# Fitting a helical minibinder to the loops of an SMI1/KNR4 protein

A surface built mostly from loops poses a mixed chemical problem. Prolines and aliphatic side chains lie beside polar groups and exposed backbone, so a binder must cover the nonpolar parts without stranding hydrogen-bonding groups away from water. Here a 68-residue minibinder with two helices faces such a site on an SMI1/KNR4 family protein from Vibrio nigripulchritudo.

Target sequence: MLGDAQVDSLHDVINVYRCYHEPTPIPVGRPTSDQIRSLEAQLNVRFHPDYVTFLRSASDVVFGSLSPVTATLPNAHTHIVSVCRRAWQDGGVPQTLIPICHDNGDFYCVNPEGEVVYWSHQTHDLTDEKWHCIAQWIQCVLIDEELDQHVC

Starting binder: NKKKSKEEKKEEKKEEKKLKRFLKTLELFIANMINKLNKALEKGDEEEAEALFEEFLEPMAAWLKKNL

Folding the sequences together gives this model.
């Protein structure tokens, strides 16, 4: 019963997030399933299902001051391959943690359980910050903190 | 004055977020343009590359006018 509500919750939160999208002259594209599989092969990882949903349905949204990963702009500093390379090779982030958003040398990362954790470049370790799922992270960080609302 | 300074810090943080959003959007636009231009040049289609470049200039100028 709650598992079904959690899946609907991610899509519901993404729909809310998309309402904040700021139009640009040329939109960021959404990745196809084939492009996501190609990214998994290129990075030698398997994305959590919620991370795939984020890439497919939310990675093209332009909103707020943070820079979540994008999946269709290979030349952007936000491109998932570039972000993962910086996090794993330069930042020392374990490859079991997959970055979802860069923050001034730090990284929000998705762990194998689908939780979001925060990596500090100053300590080279995780902080105490944790979001139970990507939906909670989108609501709390990408939306509420950007709007200066402290719901979570 | 301290009350005013705290309000000025809140407004400064708000303006900093606006600048970050503007720069992020500009970068995404430029990255998109470069991606499309690179694909045209890989095919050797210089006419497509020139047309794309001109296509980007007008929307870029309009977007800058609205957001500056």
């Amino acid at each position: 019963m709650l598992g079904d509500a959690q899946v609907d919750s991610l899509h519901d939160v993404i729909n809310v997030y998309r309402c904040y999208h700021e139009p640009t002259p040329i939109p960021v594209g959404r990745p196809t399933s084939d492009q996501i599989r190609s990214l998994e092969a290129q990075l030698n990882v398997r994305f959590h299902p919620d991370y795939v949903t984020f890439l497919r349905s939310a990675s093209d949204v332009v909103f707020g001051s943070l820079s979540p990963v994008t999946a269709t702009l290979p030349n952007a500093h936000t491109h998932i391959v570039s972000v993962c390379r910086r996090a794993w090779q330069d930042g020392g982030v374990p490859q079991t943690l997959i970055p979802i958003c860069h923050d001034n040398g730090d990284f929000y990362c998705v762990n194998p359980e689908g939780e979001v954790v925060y990596w500090s470049h100053q300590t080279h370790d995780l902080t105490d910050e944790k979001w139970h799922c990507i939906a909670q992270w989108i609501q709390c960080v990408l939306i509420d903190e950007e709007l200066d609302q402290h719901v979570c | 004055n301290k009350k005013k300074s705290k309000e000025e810090k809140k407004e400064e943080k708000k303006e900093e977020k606006k600048l970050k959003r503007f720069l992020k959007t500009l970068e995404l636009f430029i990255a998109n343009m470069i991606n499309k231009l690179n694909k045209a040049l890989e095919k050797g289609d210089e006419e497509e590359a020139e047309a794309l470049f001109e296509e980007f200039l007008e929307p870029m100028a309009a977007w800058l006018k609205k957001n500056l």

All structures and outcomes below come from computation, and none from experiment.

Initially, binder helix 1 runs along the target's loops at 25–27, 62–66 and 73–77, while helix 2 touches target P25 and I26. Each mutant is compared with the parent sequence, the best design up to that point. Residues belong to the binder unless marked as the target's.

## K24E and I34V

What follows from reversing one charge and trimming an isoleucine on helix 1?

Prediction: Affinity is lower, and no reliable pose emerges. In the parent, K24 hydrogen-bonds to the backbone of target F63 and L66, and I34 rests on target N75. Glutamate cannot donate to backbone carbonyls as lysine can, a plausible cause, although I34V may contribute.

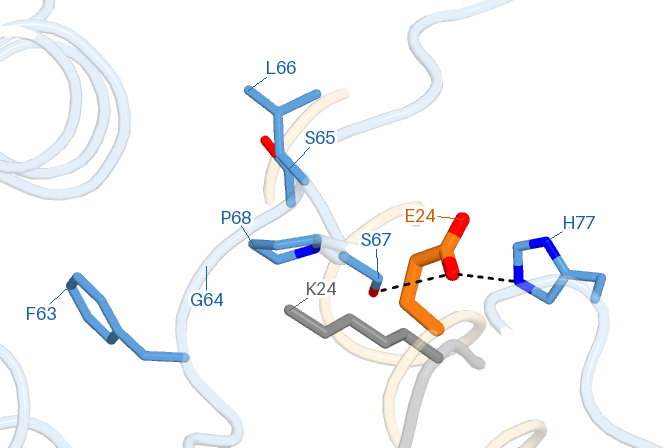
K24E beside target F63, G64, S65 and L66, with the old side chain gray, the new one orange and target residues blue. Dashes in these pictures mark polar contacts in a single prediction; the text counts only contacts that most of the models share.

## K17D and R21L

How does helix 1 fare with two fewer basic residues?

Prediction: Affinity is about the same, so the parent stays. D17 still touches target S65, but loses lysine's hydrogen bond to the target E145 backbone and sits near the like-charged target E146. L21 packs on target F63, whereas arginine lay on target G64 and S65. Gains and losses may cancel.

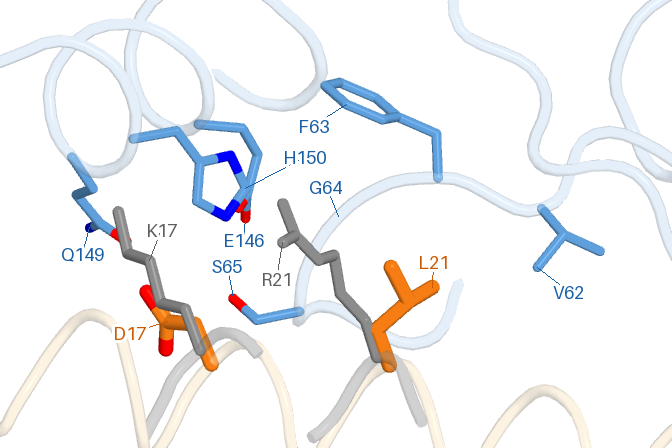
K17D and R21L near target F63, G64, S65 and E146.

## K18R and E27D

Do two charge-preserving mutations on helix 1 matter?

Prediction: Affinity is higher, and this mutant becomes the parent. Like glutamate, D27 packs on and hydrogen-bonds to target H77, but it also bonds to that residue's backbone. K17 trades target E145 for target Q149, and K24 gains target S67. Position 18 has no steady contact either way, so the shorter acid is the likelier cause, though it is not tested alone.

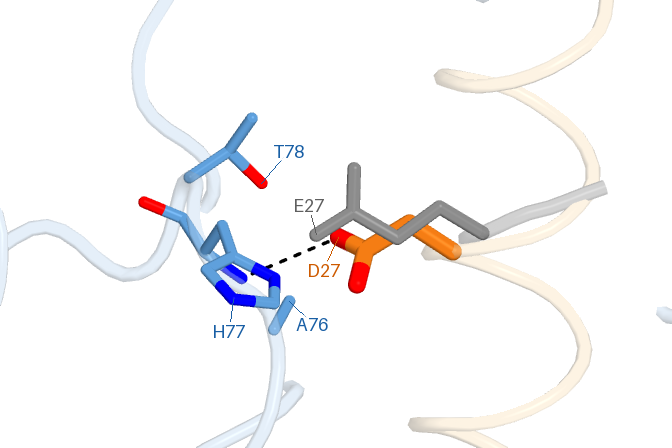
E27D beside target A76, H77 and T78.

## F56H

What does a smaller, more polar ring do on helix 2?

Prediction: This single mutation gives higher affinity and is carried forward. Both rings pack on target I26, so that contact does not explain the gain. Elsewhere, A31 picks up target L73 and M33 picks up target I26, perhaps because histidine lets helix 1 settle closer.

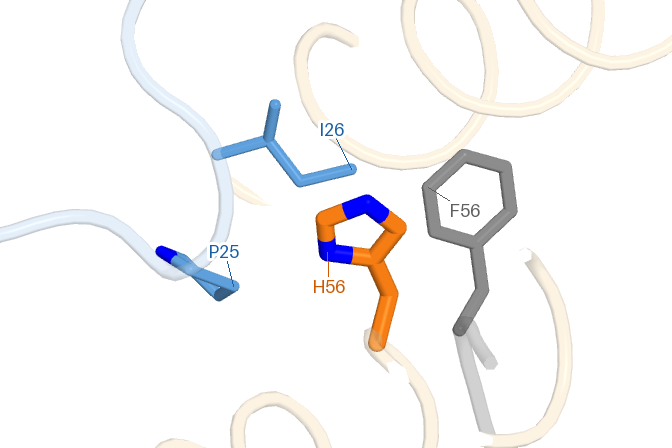
F56H beside target P25 and I26.

## K17R and R21V

What if helix 1 gains an arginine at 17 and loses one at 21?

Prediction: Affinity is lower. R21 now forms a salt bridge with target E146 in the parent, and V21 keeps only the packing on target G64 and S65. R17 takes over the bridge but leaves target S65, while N32 loses a hydrogen bond to the target I26 backbone. Relocating the ion pair apparently does not compensate.

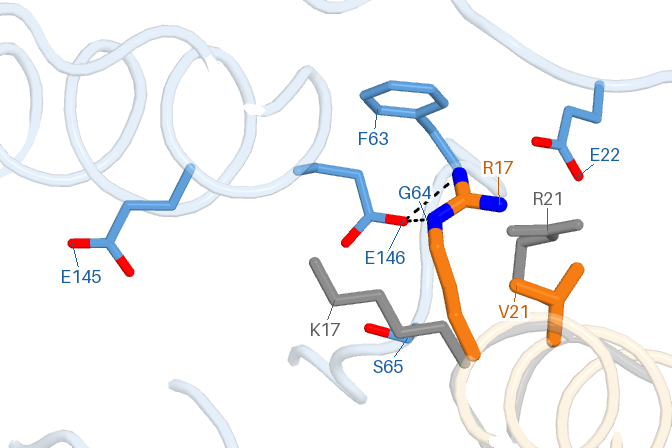
K17R and R21V near target G64, S65 and E146.

## R21V and M60L

How does the same valine fare alongside a leucine on helix 2?

Prediction: The mutant has lower affinity. V21 retains target G64 but loses target S65 and the salt bridge, although K17 gains a hydrogen bond to the target E146 backbone. Residue 60 only grazes target P25 in either form. The visible losses are at 21, but M60L cannot be excluded.

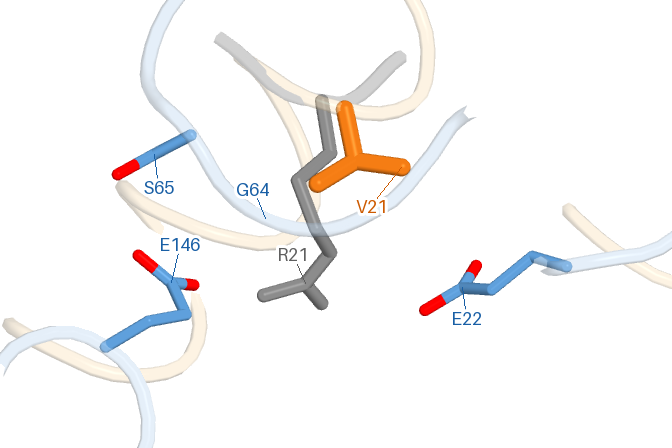
R21V near target G64, S65 and E146.

## A31L and P59E

What comes of enlarging an alanine on helix 1 and replacing a proline on helix 2 with an acid?

Prediction: Affinity is much lower, with no dependable pose. A31 nestles against target L73, N75 and A76, where leucine may not fit. P59 only brushes target P25, and glutamate would bring charge toward that nonpolar ring. Either mutation could be responsible.

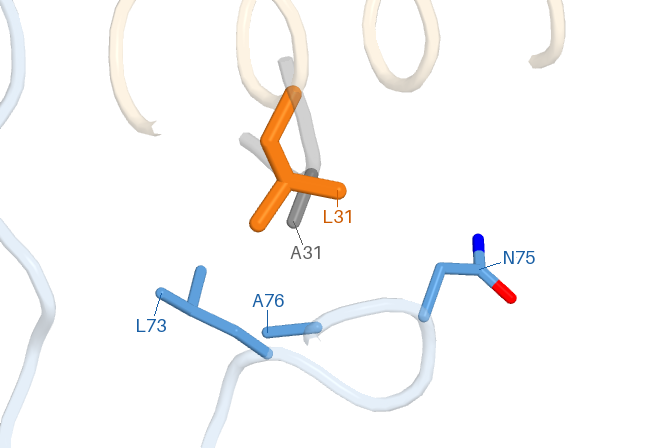
A31L beside target L73, N75 and A76.

## N35L and P59A

What about leucine on helix 1, with alanine replacing that proline?

Prediction: Affinity is higher, and both mutations join the parent sequence. L35, like asparagine, only skims target T72, L73 and P74. A59, however, packs on target P25 and I26. T25 gains target P25, and W63 gains target T24 and a hydrogen bond to the target P23 backbone, while N32 and M33 each lose a contact with target I26. Removing proline may let helix 2 seat better, though neither mutation is isolated.

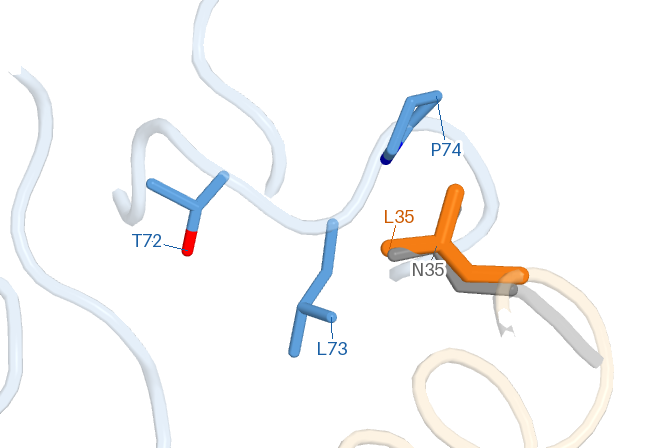
N35L beside target T72, L73 and P74.

## D27W

How does a large aromatic ring compare with aspartate on helix 1?

Prediction: Much lower affinity results. W27 still packs on target H77, but loses the hydrogen bonds to its side chain and backbone, along with the contact with target A76. K17, T25 and L28 also lose packing. Bulk seems a poor substitute for a compact hydrogen-bond acceptor here.

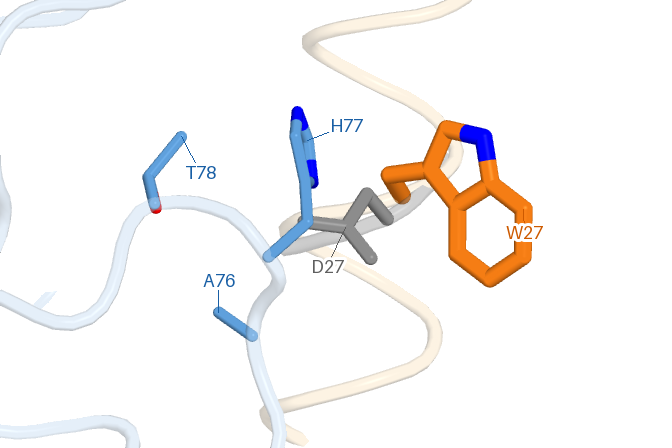
D27W beside target A76, H77 and T78.

## K17H and L28V

What happens when two helix 1 side chains become shorter?

Prediction: Affinity is far lower, and the pose is uncertain. In the parent, K17 touches target S65 and hydrogen-bonds to target Q149, while L28 packs on target V28. Since aspartate at 17 is tolerated in an earlier pairing, lost hydrophobic reach at 28 is the stronger suspect, though unproven.

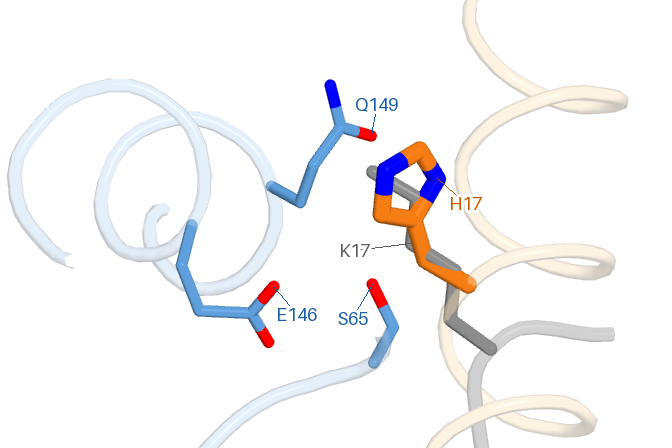
K17H near target S65, E146 and Q149.

## F29H

What does exchanging phenylalanine for histidine do on helix 1?

Prediction: Affinity is lower. F29 covers target P25 and I26, whereas H29 reaches only the proline. T25 and M60 also lose packing on this loop, although N32 regains its bond to the target I26 backbone. Unlike position 56, this one appears to need the larger, less polar ring.

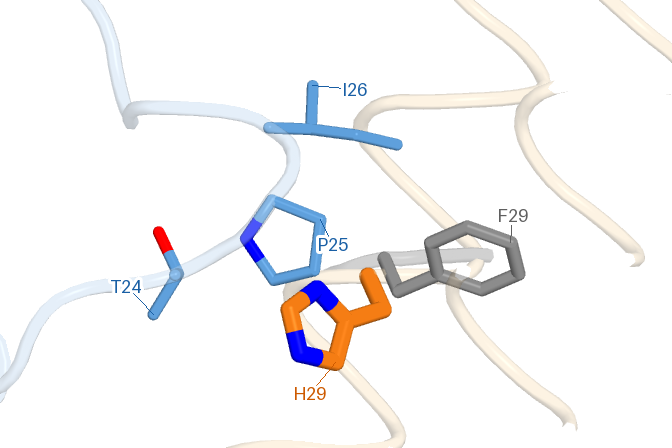
F29H beside target T24, P25 and I26.

## K20A and N32Q

What is the effect of truncating a lysine and lengthening an amide on helix 1?

Prediction: The pair gives lower affinity. A20 still touches target S65 but cannot make lysine's hydrogen bond to target N104, and K17 loses packing on target Q149. Q32 keeps asparagine's contacts with target I26, P27 and L73 and adds a bond to the target I26 backbone. This points tentatively to K20A.

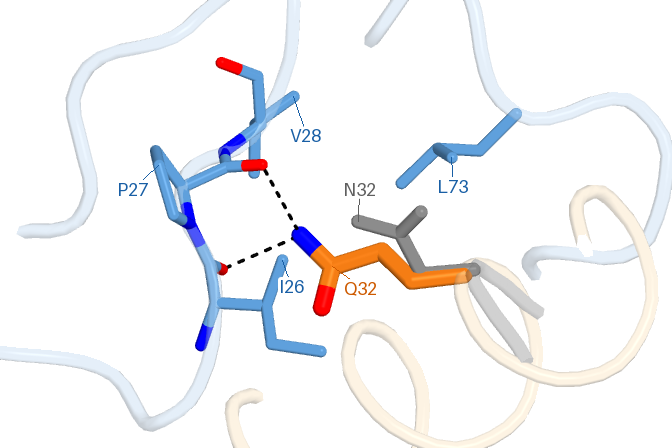
N32Q among target I26, P27, V28 and L73.

## E15R and R21V

How does valine at 21 fare when an arginine enters at 15?

Prediction: Affinity is essentially unchanged, and the parent is retained. Position 15 has no lasting target contact in either form. V21 keeps target G64 but gives up target S65 and arginine's salt bridge, now with target E22. That bridge appears dispensable in this setting.

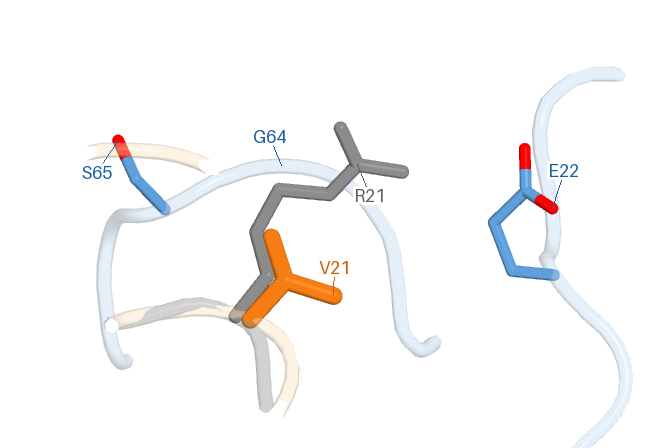
R21V near target E22, G64 and S65.

## D27P and L28G

What do adjacent proline and glycine residues do to helix 1?

Prediction: Affinity is lower, and the binder adopts a different pose. Proline at 27 makes no steady contact, forfeiting the bonds to target H77. Glycine at 28 loses target V28 and only grazes target E22. Both residues tend to destabilize helices, which may compound the lost contacts.

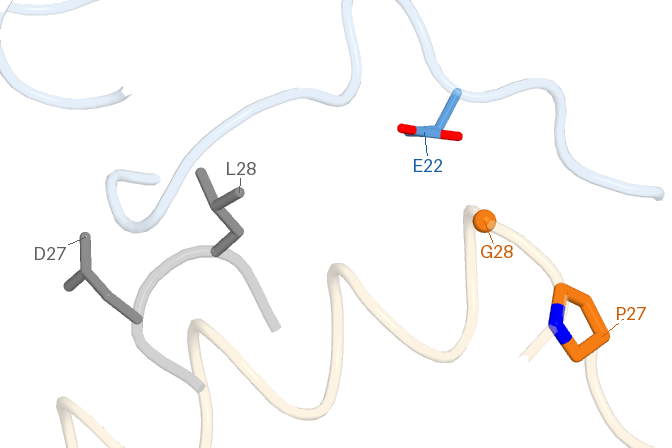
D27P and L28G near target E22, with the old binder laid onto the new pose.

## K39Q

Does removing a charge late in helix 1 matter?

Prediction: Affinity holds about level, and the parent stays. Neither lysine nor glutamine steadily contacts the target, consistent with a position outside the interface.

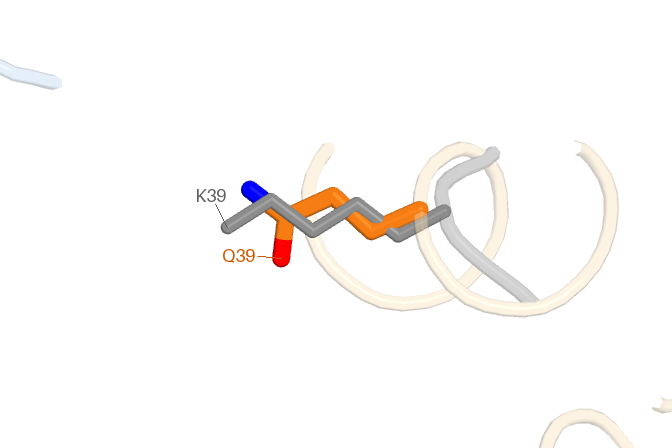
K39Q, with no target residue close enough to be drawn.

## K14S

What does serine in place of lysine do early in helix 1?

Prediction: There is no clear change in affinity, so K14 remains. Its glancing contact with target Q149 disappears, as does K17's packing on that residue. Both seem to contribute little.

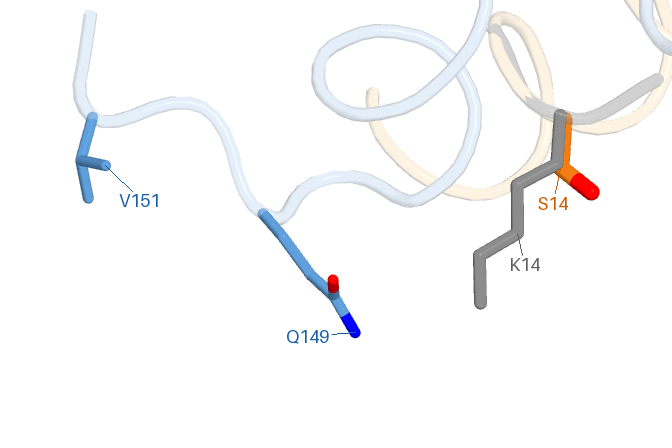
K14S near target Q149 and V151.

## R21V and K24T

How do two β-branched residues compare with two long, basic ones on helix 1?

Prediction: Affinity is similar, and the parent is kept. V21 again retains only target G64. K24's hydrogen bonds to the backbone of target F63, G64 and L66 give way to a threonine bond with target S67. K17 gains target E146, while I34 loses target N75. Lysine at 24 is thus replaceable, so the earlier K24E result may reflect the added negative charge or the accompanying I34V.

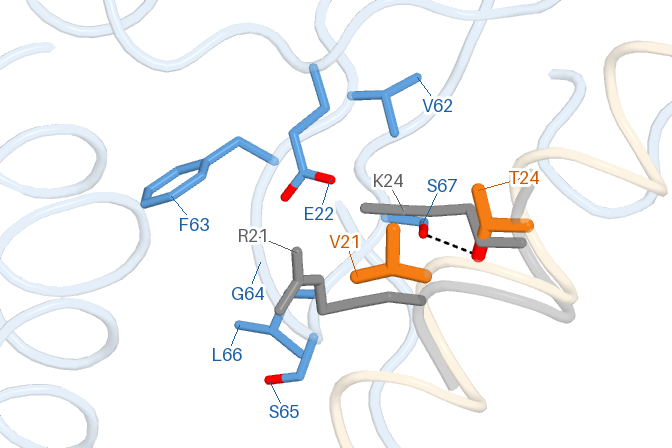
R21V and K24T near target E22, F63, G64, L66 and S67.

## K17N and A31M

What follows from a shorter residue at 17 and a longer one at 31?

Prediction: Affinity is much lower, and no pose can be trusted. The parent has K17 on target S65 and Q149, and A31 against target L73, N75 and A76. As with A31L, crowding is a reasonable inference, although both enlargements come with a second mutation.

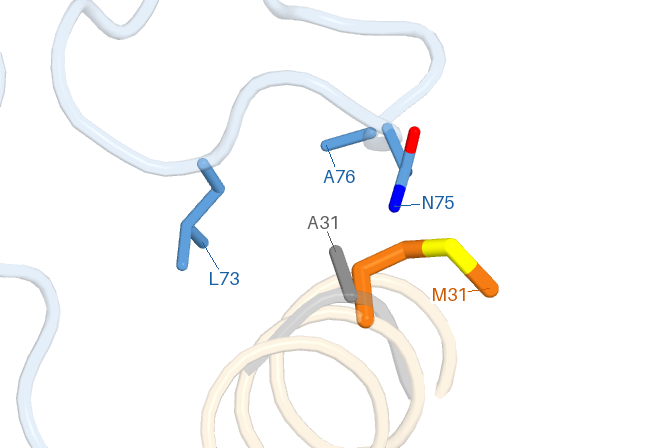
A31M beside target L73, N75 and A76.

## K14E

What does reversing the charge at 14 do?

Prediction: Affinity stays about the same, and the parent stands. Glutamate, like lysine, only brushes target Q149. Together with K14S, this suggests a permissive position at the rim.

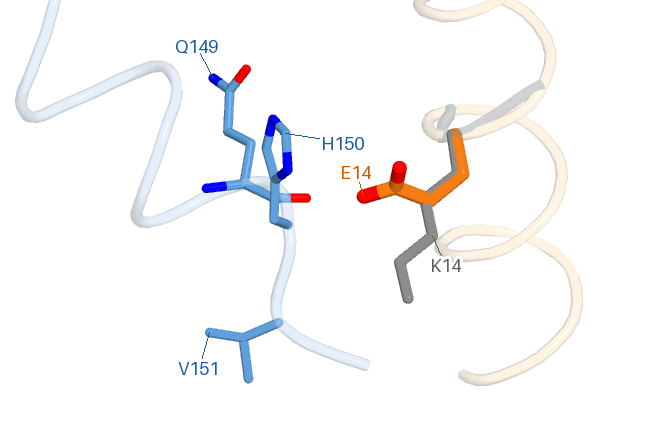
K14E near target Q149, H150 and V151.

## What this target wants from a binder

The best design carries K18R, E27D, N35L, F56H and P59A. Its predicted affinity is much higher than that of the starting binder, and its interface is modelled with confidence.

Final binder: NKKKSKEEKKEEKKEEKRLKRFLKTLDLFIANMILKLNKALEKGDEEEAEALFEEHLEAMAAWLKKNL

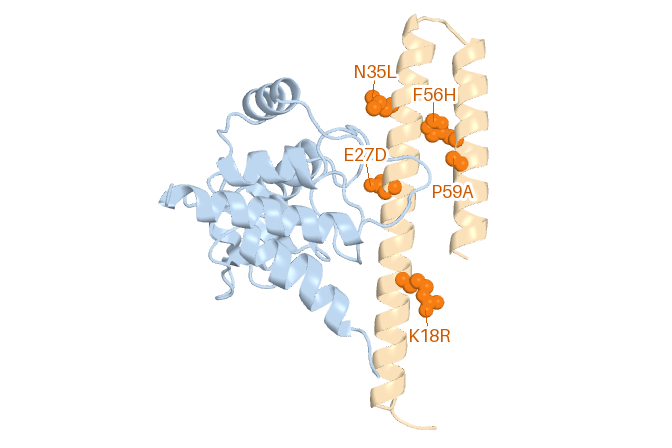
The whole final complex, with the target pale blue, the binder pale orange and side chains that differ from the start as orange spheres.

The predictions favor close packing around target P25 and I26, with phenylalanine at 29, histidine at 56 and, from a paired mutation, alanine at 59. T25, M60 and W63 complete that patch. They also favor a short acid at 27 to hydrogen-bond with target H77 and, less certainly, leucine at 28 against target V28 and a small residue at 31 against target L73, N75 and A76. An amide at 32 meets the target P27 backbone.

Along target F63 to S67, the models favor hydrogen-bond donors: lysine or threonine at 24, and lysine at 20 reaching target N104. K17 and R21 add contacts, but each is replaceable in some pairings, while 14, 15 and 39 appear permissive.

The clearest things to avoid are tryptophan at 27 and histidine at 29. Paired mutations also argue against bulk at 31, a shortened side chain at 28, proline at 27, and acids at 24 or 59.